# Substitutions in a minibinder against a gp53-like domain

The target was a gp53-like domain-containing protein from *Citrobacter portucalensis*; the sequence used may be just one domain of it.

Target sequence: GSQLGQLPGMDLFSSTIAGTGEKAIPDFNTGTGIFILKWGVIAAAPTGGGDVTTRFQTPFPNKCLRVFAIADYEPGTGNVMYIAVNNSTLQLDKFISRYAGTANYTSGVYFALGY

Starting minibinder, 94 residues: SEDLLSFELGGGEYRVDPKQLKELLKMLKQFLKMLMEQARETGSEEMFQQIRDFKEMLDEIKKQIKKHGVPGEEEFMEEIEEMQEEIEEFLESQ

Modelled complex:
């Protein structure tokens, strides 16, 4: 079937990384994750711009170490924009970001690591 | 099966699955490439800051690998250090 919302930046990961997801690397002794990778979509900015809040599917149990973000790449337009992430106020369950530029975007993608 | 493999290591048991760590590093390399491409295209200080932060995150990953142990640790450390060298070279070229 069609891949709804195929994100330009996600095509470099392979077909095993799509949409929104989480992956933990377990400690064999405890069975709990020593790293948790989370990824997903950042919604388009509100009319007039401003901050966008993105919530993780599940919270990090201990710390959201860092969030990285890439604005959707629009082939053939020549417009390349970026997302600024507020890493000074990261929470276990969410982060705040802002698109930079004047063009509307439909989405961006994030990648977060924590434990 | 009651394989007592954990006793063979005298408490020095490896705690991290190398296959999962390999998958994590593969994903991180792809994401670093995407960040570098967007930083190059935009010239944005915010994107360069994300790349510096990525390098710092790699230090934390190395610390956790050493703390928990993984078969083939030296190869993983070299791979991570290569990413950090790529980041340093990228940042110097800008």
């Amino acid at each position: 079937g069609s891949q709804l919302g195929q994100l330009p930046g996600m095509d470099l990961f392979s077909s095993t990384i799509a949409g929104t997801g989480e992956k933990a690397i377990p400690d064999f002794n405890t069975g709990t994750g020593i790293f948790i990778l989370k990824w997903g979509v950042i919604a388009a900015a509100p009319t007039g711009g401003g901050d966008v809040t993105t919530r993780f599917q599940t919270p990090f149990p201990n710390k959201c170490l860092r969030v990285f973000a890439i604005a959707d790449y629009e082939p053939g337009t020549g417009n390349v924009m970026y997302i600024a992430v507020n890493n000074s106020t990261l929470q276990l369950d969410k982060f705040i970001s802002r698109y930079a530029g004047t063009a509307n975007y439909t989405s961006g993608v994030y990648f977060a690591l924590g434990y | 099966s009651e394989d007592l493999l954990s006793f063979e290591l005298g408490g020095g048991e490896y705690r991290v699955d190398p296959k999962q760590l390999k998958e994590l590093l593969k994903m991180l390399k792809q994401f670093l490439k995407m960040l570098m491409e967007q930083a190059r295209e935009t010239g944005s200080e915010e994107m360069f800051q994300q790349i510096r932060d990525f390098k710092e995150m790699l230090d934390e990953i190395k610390k956790q690998i050493k703390k928990h142990g993984v078969p083939g640790e030296e190869e993983f450390m070299e791979e991570i250090e290569e990413m950090q060298e790529e980041i340093e070279e990228f940042l110097e070229s800008q």

The site was a largely hydrophobic face of the target's β-strands, including Phe35, Leu37, Phe68, Ile70, Tyr82, Phe111 and Leu113, bordered by charged Lys23, Asp27 and Arg66. The binder covered it with its first two helices and the loop preceding them.

Every structure here, and every gain, loss or tie, was estimated by computation, not measured. Each mutant was compared with the parent sequence, meaning the best design up to that point.

## 1. Gln50→Trp

Gln50→Trp rendered the binder far less potent in the prediction. From helix 2, glutamine had rested against target Phe68 and hydrogen-bonded to the backbone of target Ala69 and Ile83. The mutant could not be placed reliably on the target, so its contacts are unknown. A rigid indole was probably too bulky for a spot where a slender amide reached the backbone.

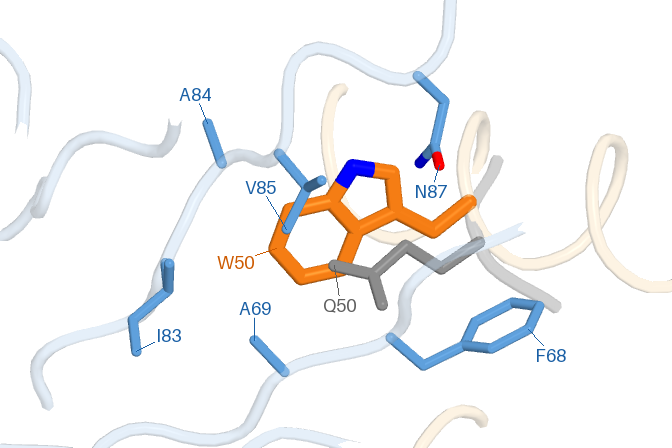
Gln50→Trp near target Phe68, Ala69 and Ile83, with the old side chain in gray, the new one in orange and target residues in blue. Dashes in these pictures mark polar contacts in a single prediction; a bond that most other predictions lack is treated as absent in the text.

## 2. Glu23→Lys

For the Glu23→Lys variant, the interface was predicted to bind worse. The binder's glutamate, in helix 1, had formed a salt bridge with the target's Lys23, whereas lysine found no lasting partner. Binder Glu46 gained a hydrogen bond to target Tyr82, and binder Glu56 a salt bridge to target Arg66, without making up the difference. Placing one positive charge near another was the likely cost.

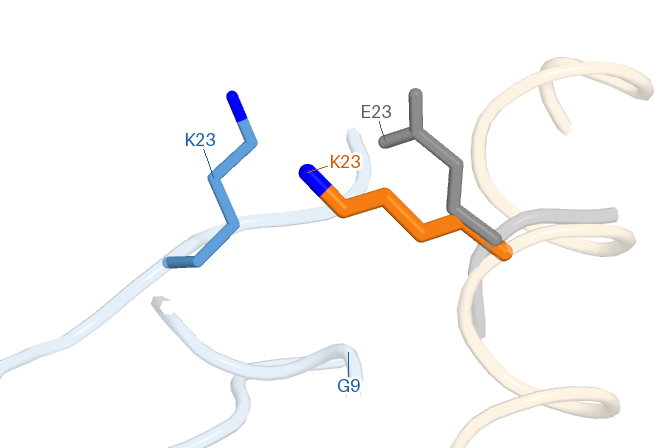
Glu23→Lys on the binder, with target Gly9 and Lys23.

## 3. Ile61→Val

Against the target, the Ile61→Val form performed far better than the parent sequence in the model. Isoleucine in helix 2 had touched target Phe35 and Leu113; valine, one carbon smaller, kept only Phe35. Helix 1 contacts shifted too: binder Leu21 reached target Phe35, binder Leu35 reached target Phe111, and binder Phe31 exchanged target Phe68 and Ile70 for Leu37. The smaller side chain may have let both helices settle more comfortably. Val61 was carried forward.

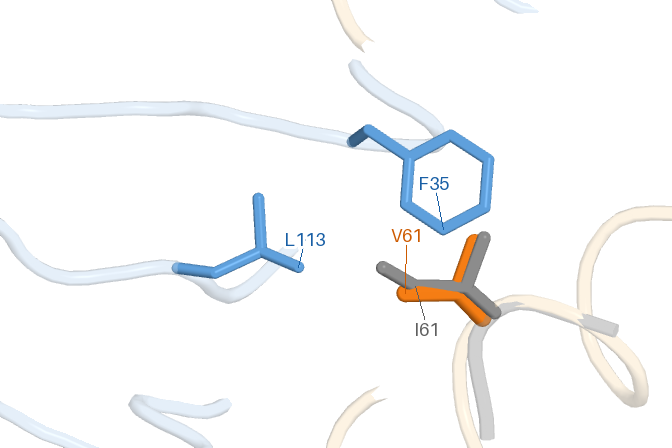
Ile61→Val beside target Phe35 and Leu113.

## 4. Tyr14→Leu and Gln50→Tyr

With Tyr14→Leu and Gln50→Tyr, the binder was likely much looser than the parent sequence, by prediction. Binder loop position 14 only grazed target Phe28 either way. Tyr50 preserved glutamine's contacts and also leaned on target Ala69, but binder Phe31, Met34 and Leu35 lost their respective contacts with target Leu37, Ile70 and Phe68. As with tryptophan, a ring at 50 may have crowded the interface, although the paired change prevents firm blame.

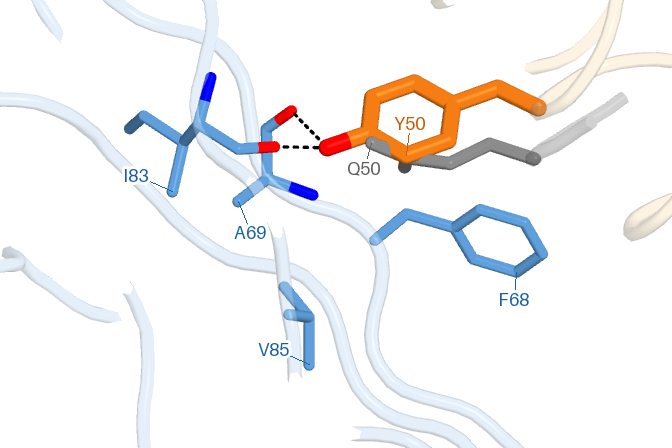
Gln50→Tyr with target Phe68, Ala69, Ile83 and Val85.

## 5. Leu5→Asp

Leu5→Asp left the binder's predicted potency essentially unchanged. Neither side chain, in the N-terminal loop, made lasting contact with the target, which presumably explains why a new charge was tolerated. The substitution was not kept.

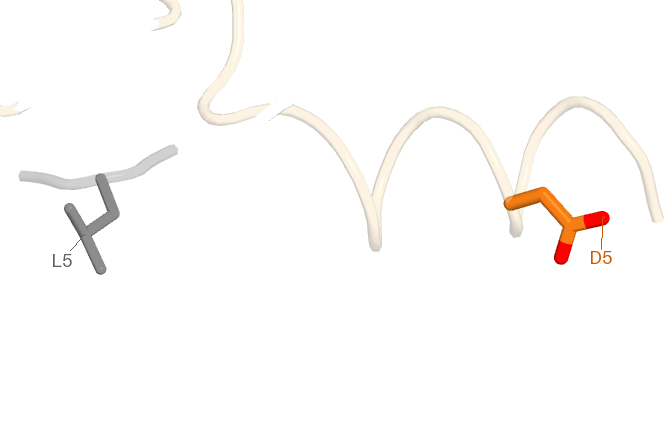
Leu5→Asp, with the old binder overlaid on the new pose and no target residue near enough to draw.

## 6. Gln38→Tyr

For the Gln38→Tyr variant, the modelled interface bound worse. Glutamine in helix 1 had lain against target Ile70 and hydrogen-bonded to the backbone of target Ala71. Tyrosine retained both interactions and added target Leu7, while binder Phe31 and Met34 also gained contacts. These additions do not explain the decline, though the ring may have fitted awkwardly.

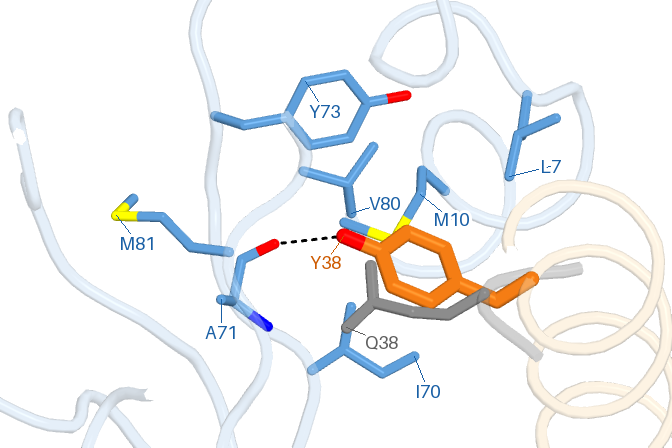
Gln38→Tyr with target Leu7, Ile70 and Ala71 among the surrounding residues.

## 7. Gln64→Arg

The Gln64→Arg form was predicted to perform better than the parent sequence. Arginine in helix 2 kept glutamine's contacts with target Phe35 and Tyr115 and added a hydrogen bond to the backbone of target Ile34. Elsewhere, binder Met34 reached target Phe13. Arginine plausibly suited the spot because its long chain can lie along aromatic rings while its tip donates to a carbonyl. Arg64 joined Val61 in the parent sequence.

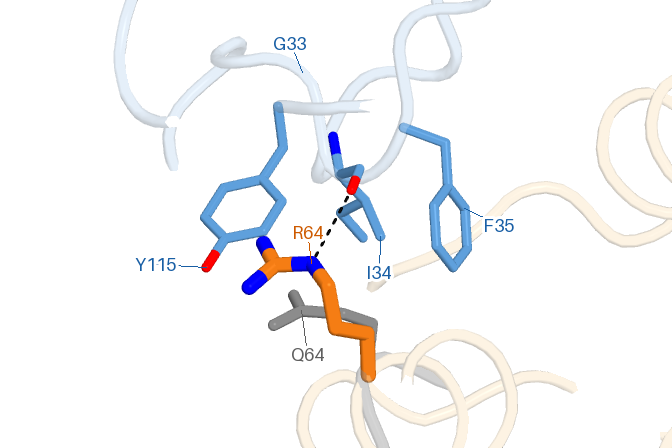
Gln64→Arg with target Gly33, Ile34, Phe35 and Tyr115.

## 8. Gln38→Phe and Phe54→Gly

Gln38→Phe with Phe54→Gly gave a binder predicted to be much looser than the parent sequence. Phe38 touched target Leu7 but gave up Ile70 and the hydrogen bond to Ala71. In helix 2, Phe54 had rested on target Phe68 and Phe111, whereas glycine only brushed Phe68. The salt bridge to target Lys23 also disappeared. Either substitution could have hurt: phenylalanine has no polar tip, and glycine both vacates space and destabilizes helices.

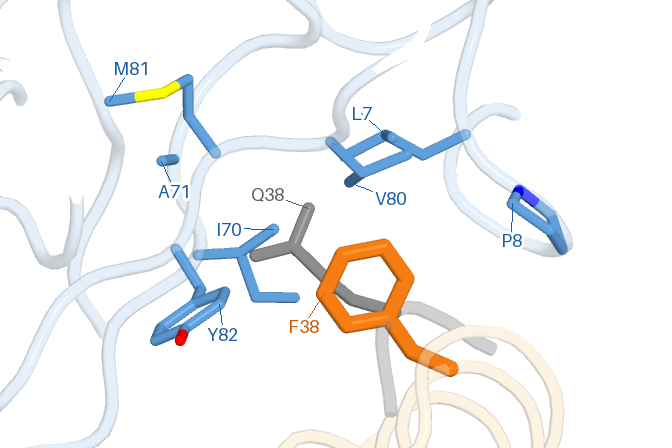
Gln38→Phe with target Leu7, Ile70, Ala71 and their neighbors.

## 9. Gln30→His and Glu56→Lys

Gln30→His and Glu56→Lys together made the binder neither more nor less potent in the model. Gln30 in helix 1 had only skimmed target Phe13, and histidine made no persistent contact. Lys56 in helix 2 lost glutamate's salt bridge to target Arg66, suggesting that this pairing contributed little. Neither substitution was kept.

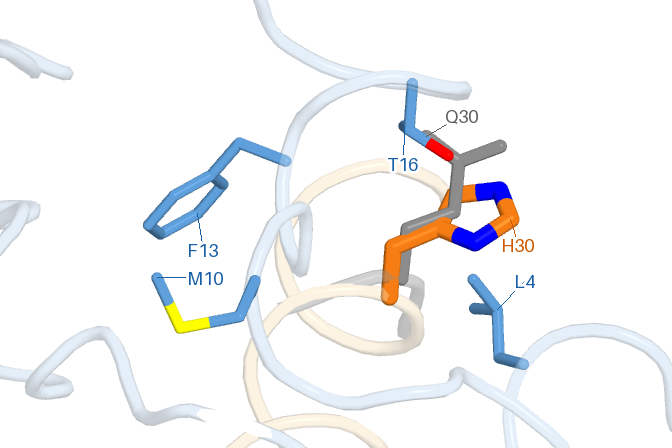
Gln30→His with target Leu4, Met10, Phe13 and Thr16.

## 10. Glu2→Gln and His68→Arg

For the variant with Glu2→Gln and His68→Arg, the interface was predicted to bind much as before. Binder position 2 had no regular partner either way. At the end of helix 2, Arg68 stayed against target Ile34 and replaced histidine's hydrogen bond to target Asp27 with a salt bridge. Binder Arg15 meanwhile lost its own bridge to Asp27, so one arginine may simply have replaced another. The parent sequence stood.

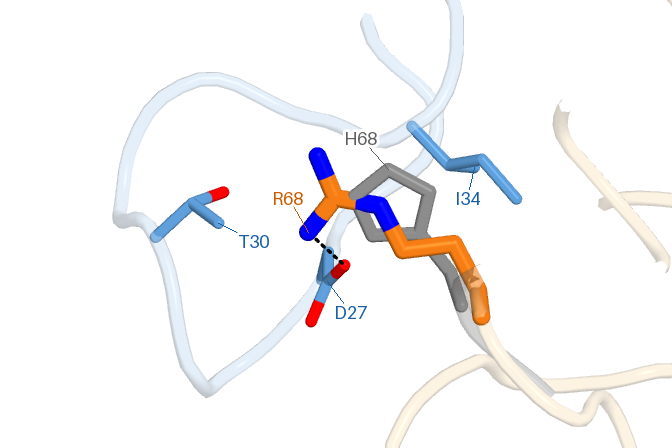
His68→Arg with target Asp27, Thr30 and Ile34.

## 11. Leu5→Trp

Against the target, the Leu5→Trp form was computed to perform worse than the parent sequence. In this parent, Leu5 touched target Phe28; tryptophan did not, although binder Phe7 and Tyr14 now did. Binder Arg15 lost both its salt bridge to target Asp27 and its backbone hydrogen bond to Phe28. Since aspartate had been tolerated here, the likely problem was a bulky ring rearranging the loop, more than the loss of leucine.

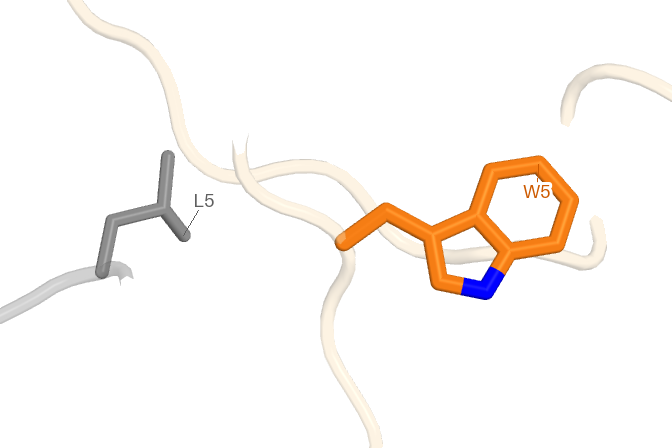
Leu5→Trp, with the old binder superimposed on the new pose and no target residue close enough to show.

## 12. Met27→Ile

Met27→Ile gave a binder whose predicted strength was on par with the parent sequence. Methionine in helix 1 had reached target Leu37 and Trp39; the shorter isoleucine kept only Leu37. Binder Leu35 lost target Phe111, while binder Phe7 gained target Phe28. Either hydrophobic side chain apparently sufficed, and methionine stayed.

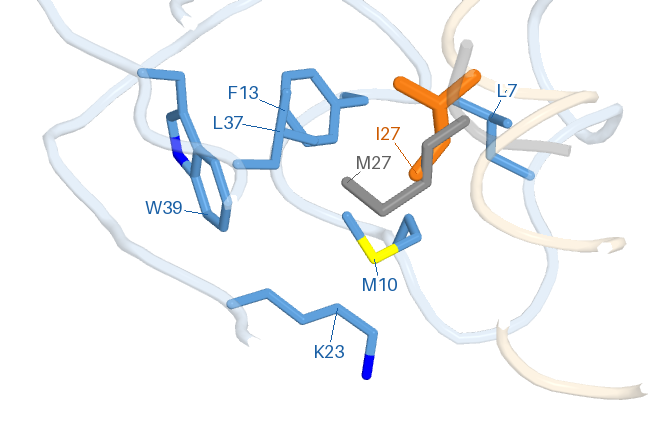
Met27→Ile with target Leu37, Trp39 and nearby residues.

## 13. Ser93→Ala

Ser93→Ala had no appreciable effect on predicted potency. The position lay in helix 3, near the binder's C-terminus, where neither residue engaged the target. Serine was retained.

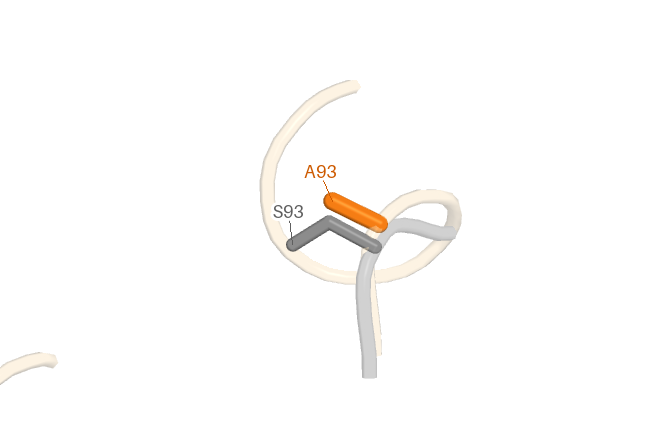
Ser93→Ala, with no target residue within drawing range.

## 14. Glu23→Gln

For the Glu23→Gln variant, the modelled interface bound about as well as before. Glutamine gave up the salt bridge and only grazed the target's Lys23. Set beside the earlier lysine mutant, this suggested that the bridge was dispensable and the positive charge had been the trouble. Glutamate stayed.

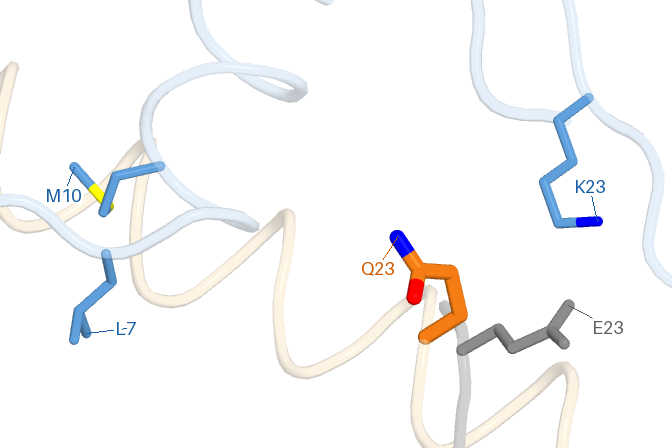
Glu23→Gln on the binder, with target Leu7, Met10 and Lys23.

## 15. Phe31→Leu and Arg64→Pro

The form with Phe31→Leu and Arg64→Pro was predicted to perform far worse than the parent sequence. Phe31 in helix 1 had contacted target Phe13, Ile17, Leu37 and Phe111; leucine exchanged Ile17 and Leu37 for Phe68. Pro64 touched target Ile34 and Phe35 but lost Tyr115 and the backbone hydrogen bond. Binder Leu35 and Phe54 also parted from target Phe111. Proline, which disrupts helices, was the likelier culprit, but neither substitution was tested alone.

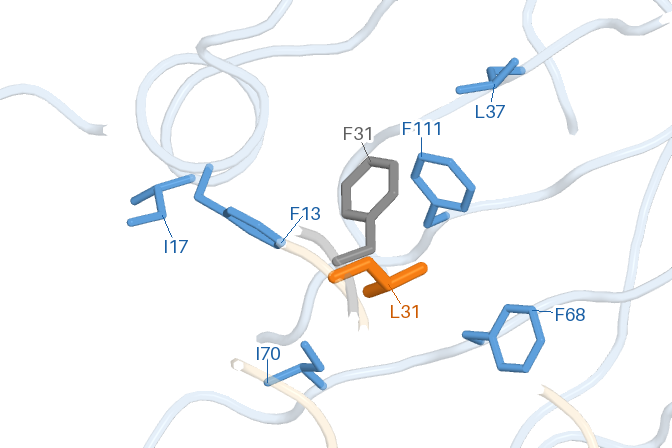
Phe31→Leu with target Phe13, Ile17, Leu37, Phe68, Ile70 and Phe111.

## 16. Phe31→Ile and Phe54→Met

Phe31→Ile with Phe54→Met produced a binder expected to be tighter than the parent sequence. Ile31 gave up target Phe13, Ile17 and Leu37, kept Phe111 and gained Phe68. Met54 kept target Phe68 but released Phe111, which binder Met34 now touched in place of binder Leu35. Aliphatic side chains may have fitted around the target's rings more easily than phenylalanines did, though the credit belongs to the pair. Both were carried forward.

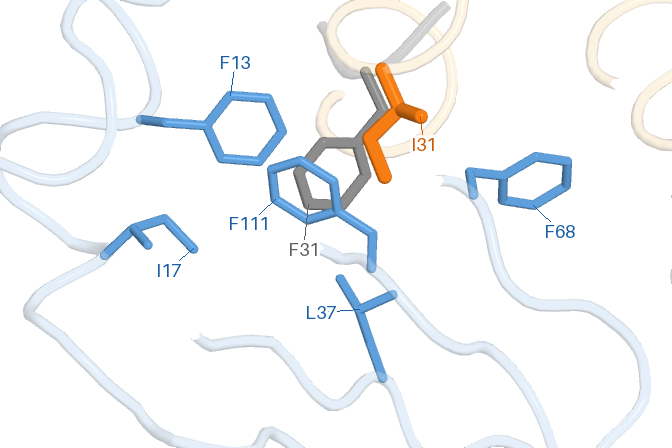
Phe31→Ile with target Phe13, Ile17, Leu37, Phe68 and Phe111.

## 17. Glu60→Lys

Glu60→Lys rendered the binder neither stronger nor weaker in the prediction. Glutamate in helix 2 had lain against target Leu65; lysine lost that contact and came close to the like charge of target Arg66. Water may have screened the repulsion at this edge of the site. The substitution was not adopted.

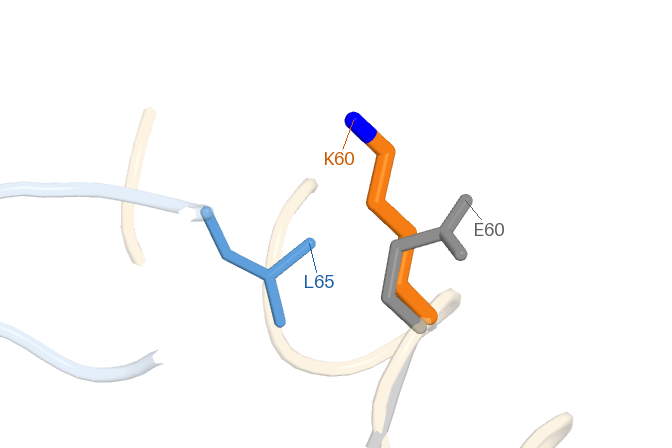
Glu60→Lys beside target Leu65.

## 18. Lys33→Arg

For the Lys33→Arg variant, the interface was predicted to bind no differently. The swap conserved charge at a helix 1 position where neither side chain held on to the target. Lysine remained.

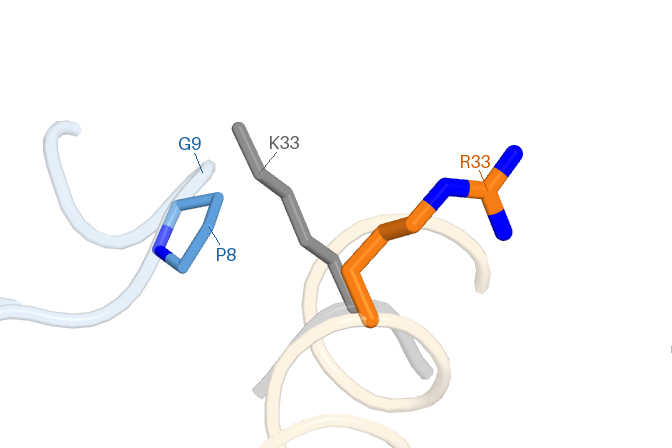
Lys33→Arg with target Pro8 and Gly9.

## The resulting design

The best design carried Phe31→Ile, Phe54→Met, Ile61→Val and Gln64→Arg. It was predicted to bind far better than the starting design, with a confidently modelled interface.

Final sequence: SEDLLSFELGGGEYRVDPKQLKELLKMLKQILKMLMEQARETGSEEMFQQIRDMKEMLDEVKKRIKKHGVPGEEEFMEEIEEMQEEIEEFLESQ

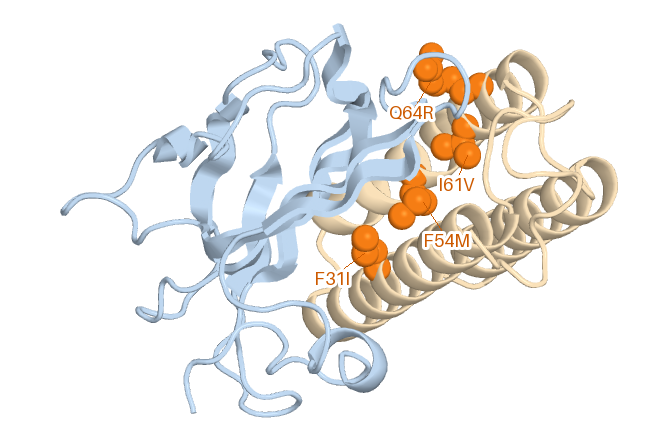
The whole final complex, with the target in pale blue, the binder in pale orange and side chains that differ from the start as orange spheres.

## What this target wants from a binder

The predictions favored moderately sized hydrophobic side chains over the target's strands. Binder Ile31 and Met54, favored as a pair, met target Phe68, with Ile31 also reaching Phe111. Valine at 61, against target Phe35, was strongly preferred to isoleucine. Binder Leu24, Met34, Leu35 and Met57 completed this surface, and Thr42 and Met47 covered target Tyr82, although none of these was varied.

The favored polar residues reached the target's backbone: binder Gln50 to Ala69 and Ile83, Gln38 to Ala71, and Arg64 to Ile34. Binder Arg15 also bonded backbone to backbone with target Phe28. Salt bridges seemed to matter less, since those from binder positions 23 and 56 could be lost with little predicted effect.

The predictions argued against aromatic rings at binder positions 38 and 50, tryptophan at 5 and lysine at 23. Glycine at 54 and proline at 64 also looked risky, though each appeared only in a double mutant. Overall, they favored a good fit and hydrogen bonds to the target's backbone over added bulk.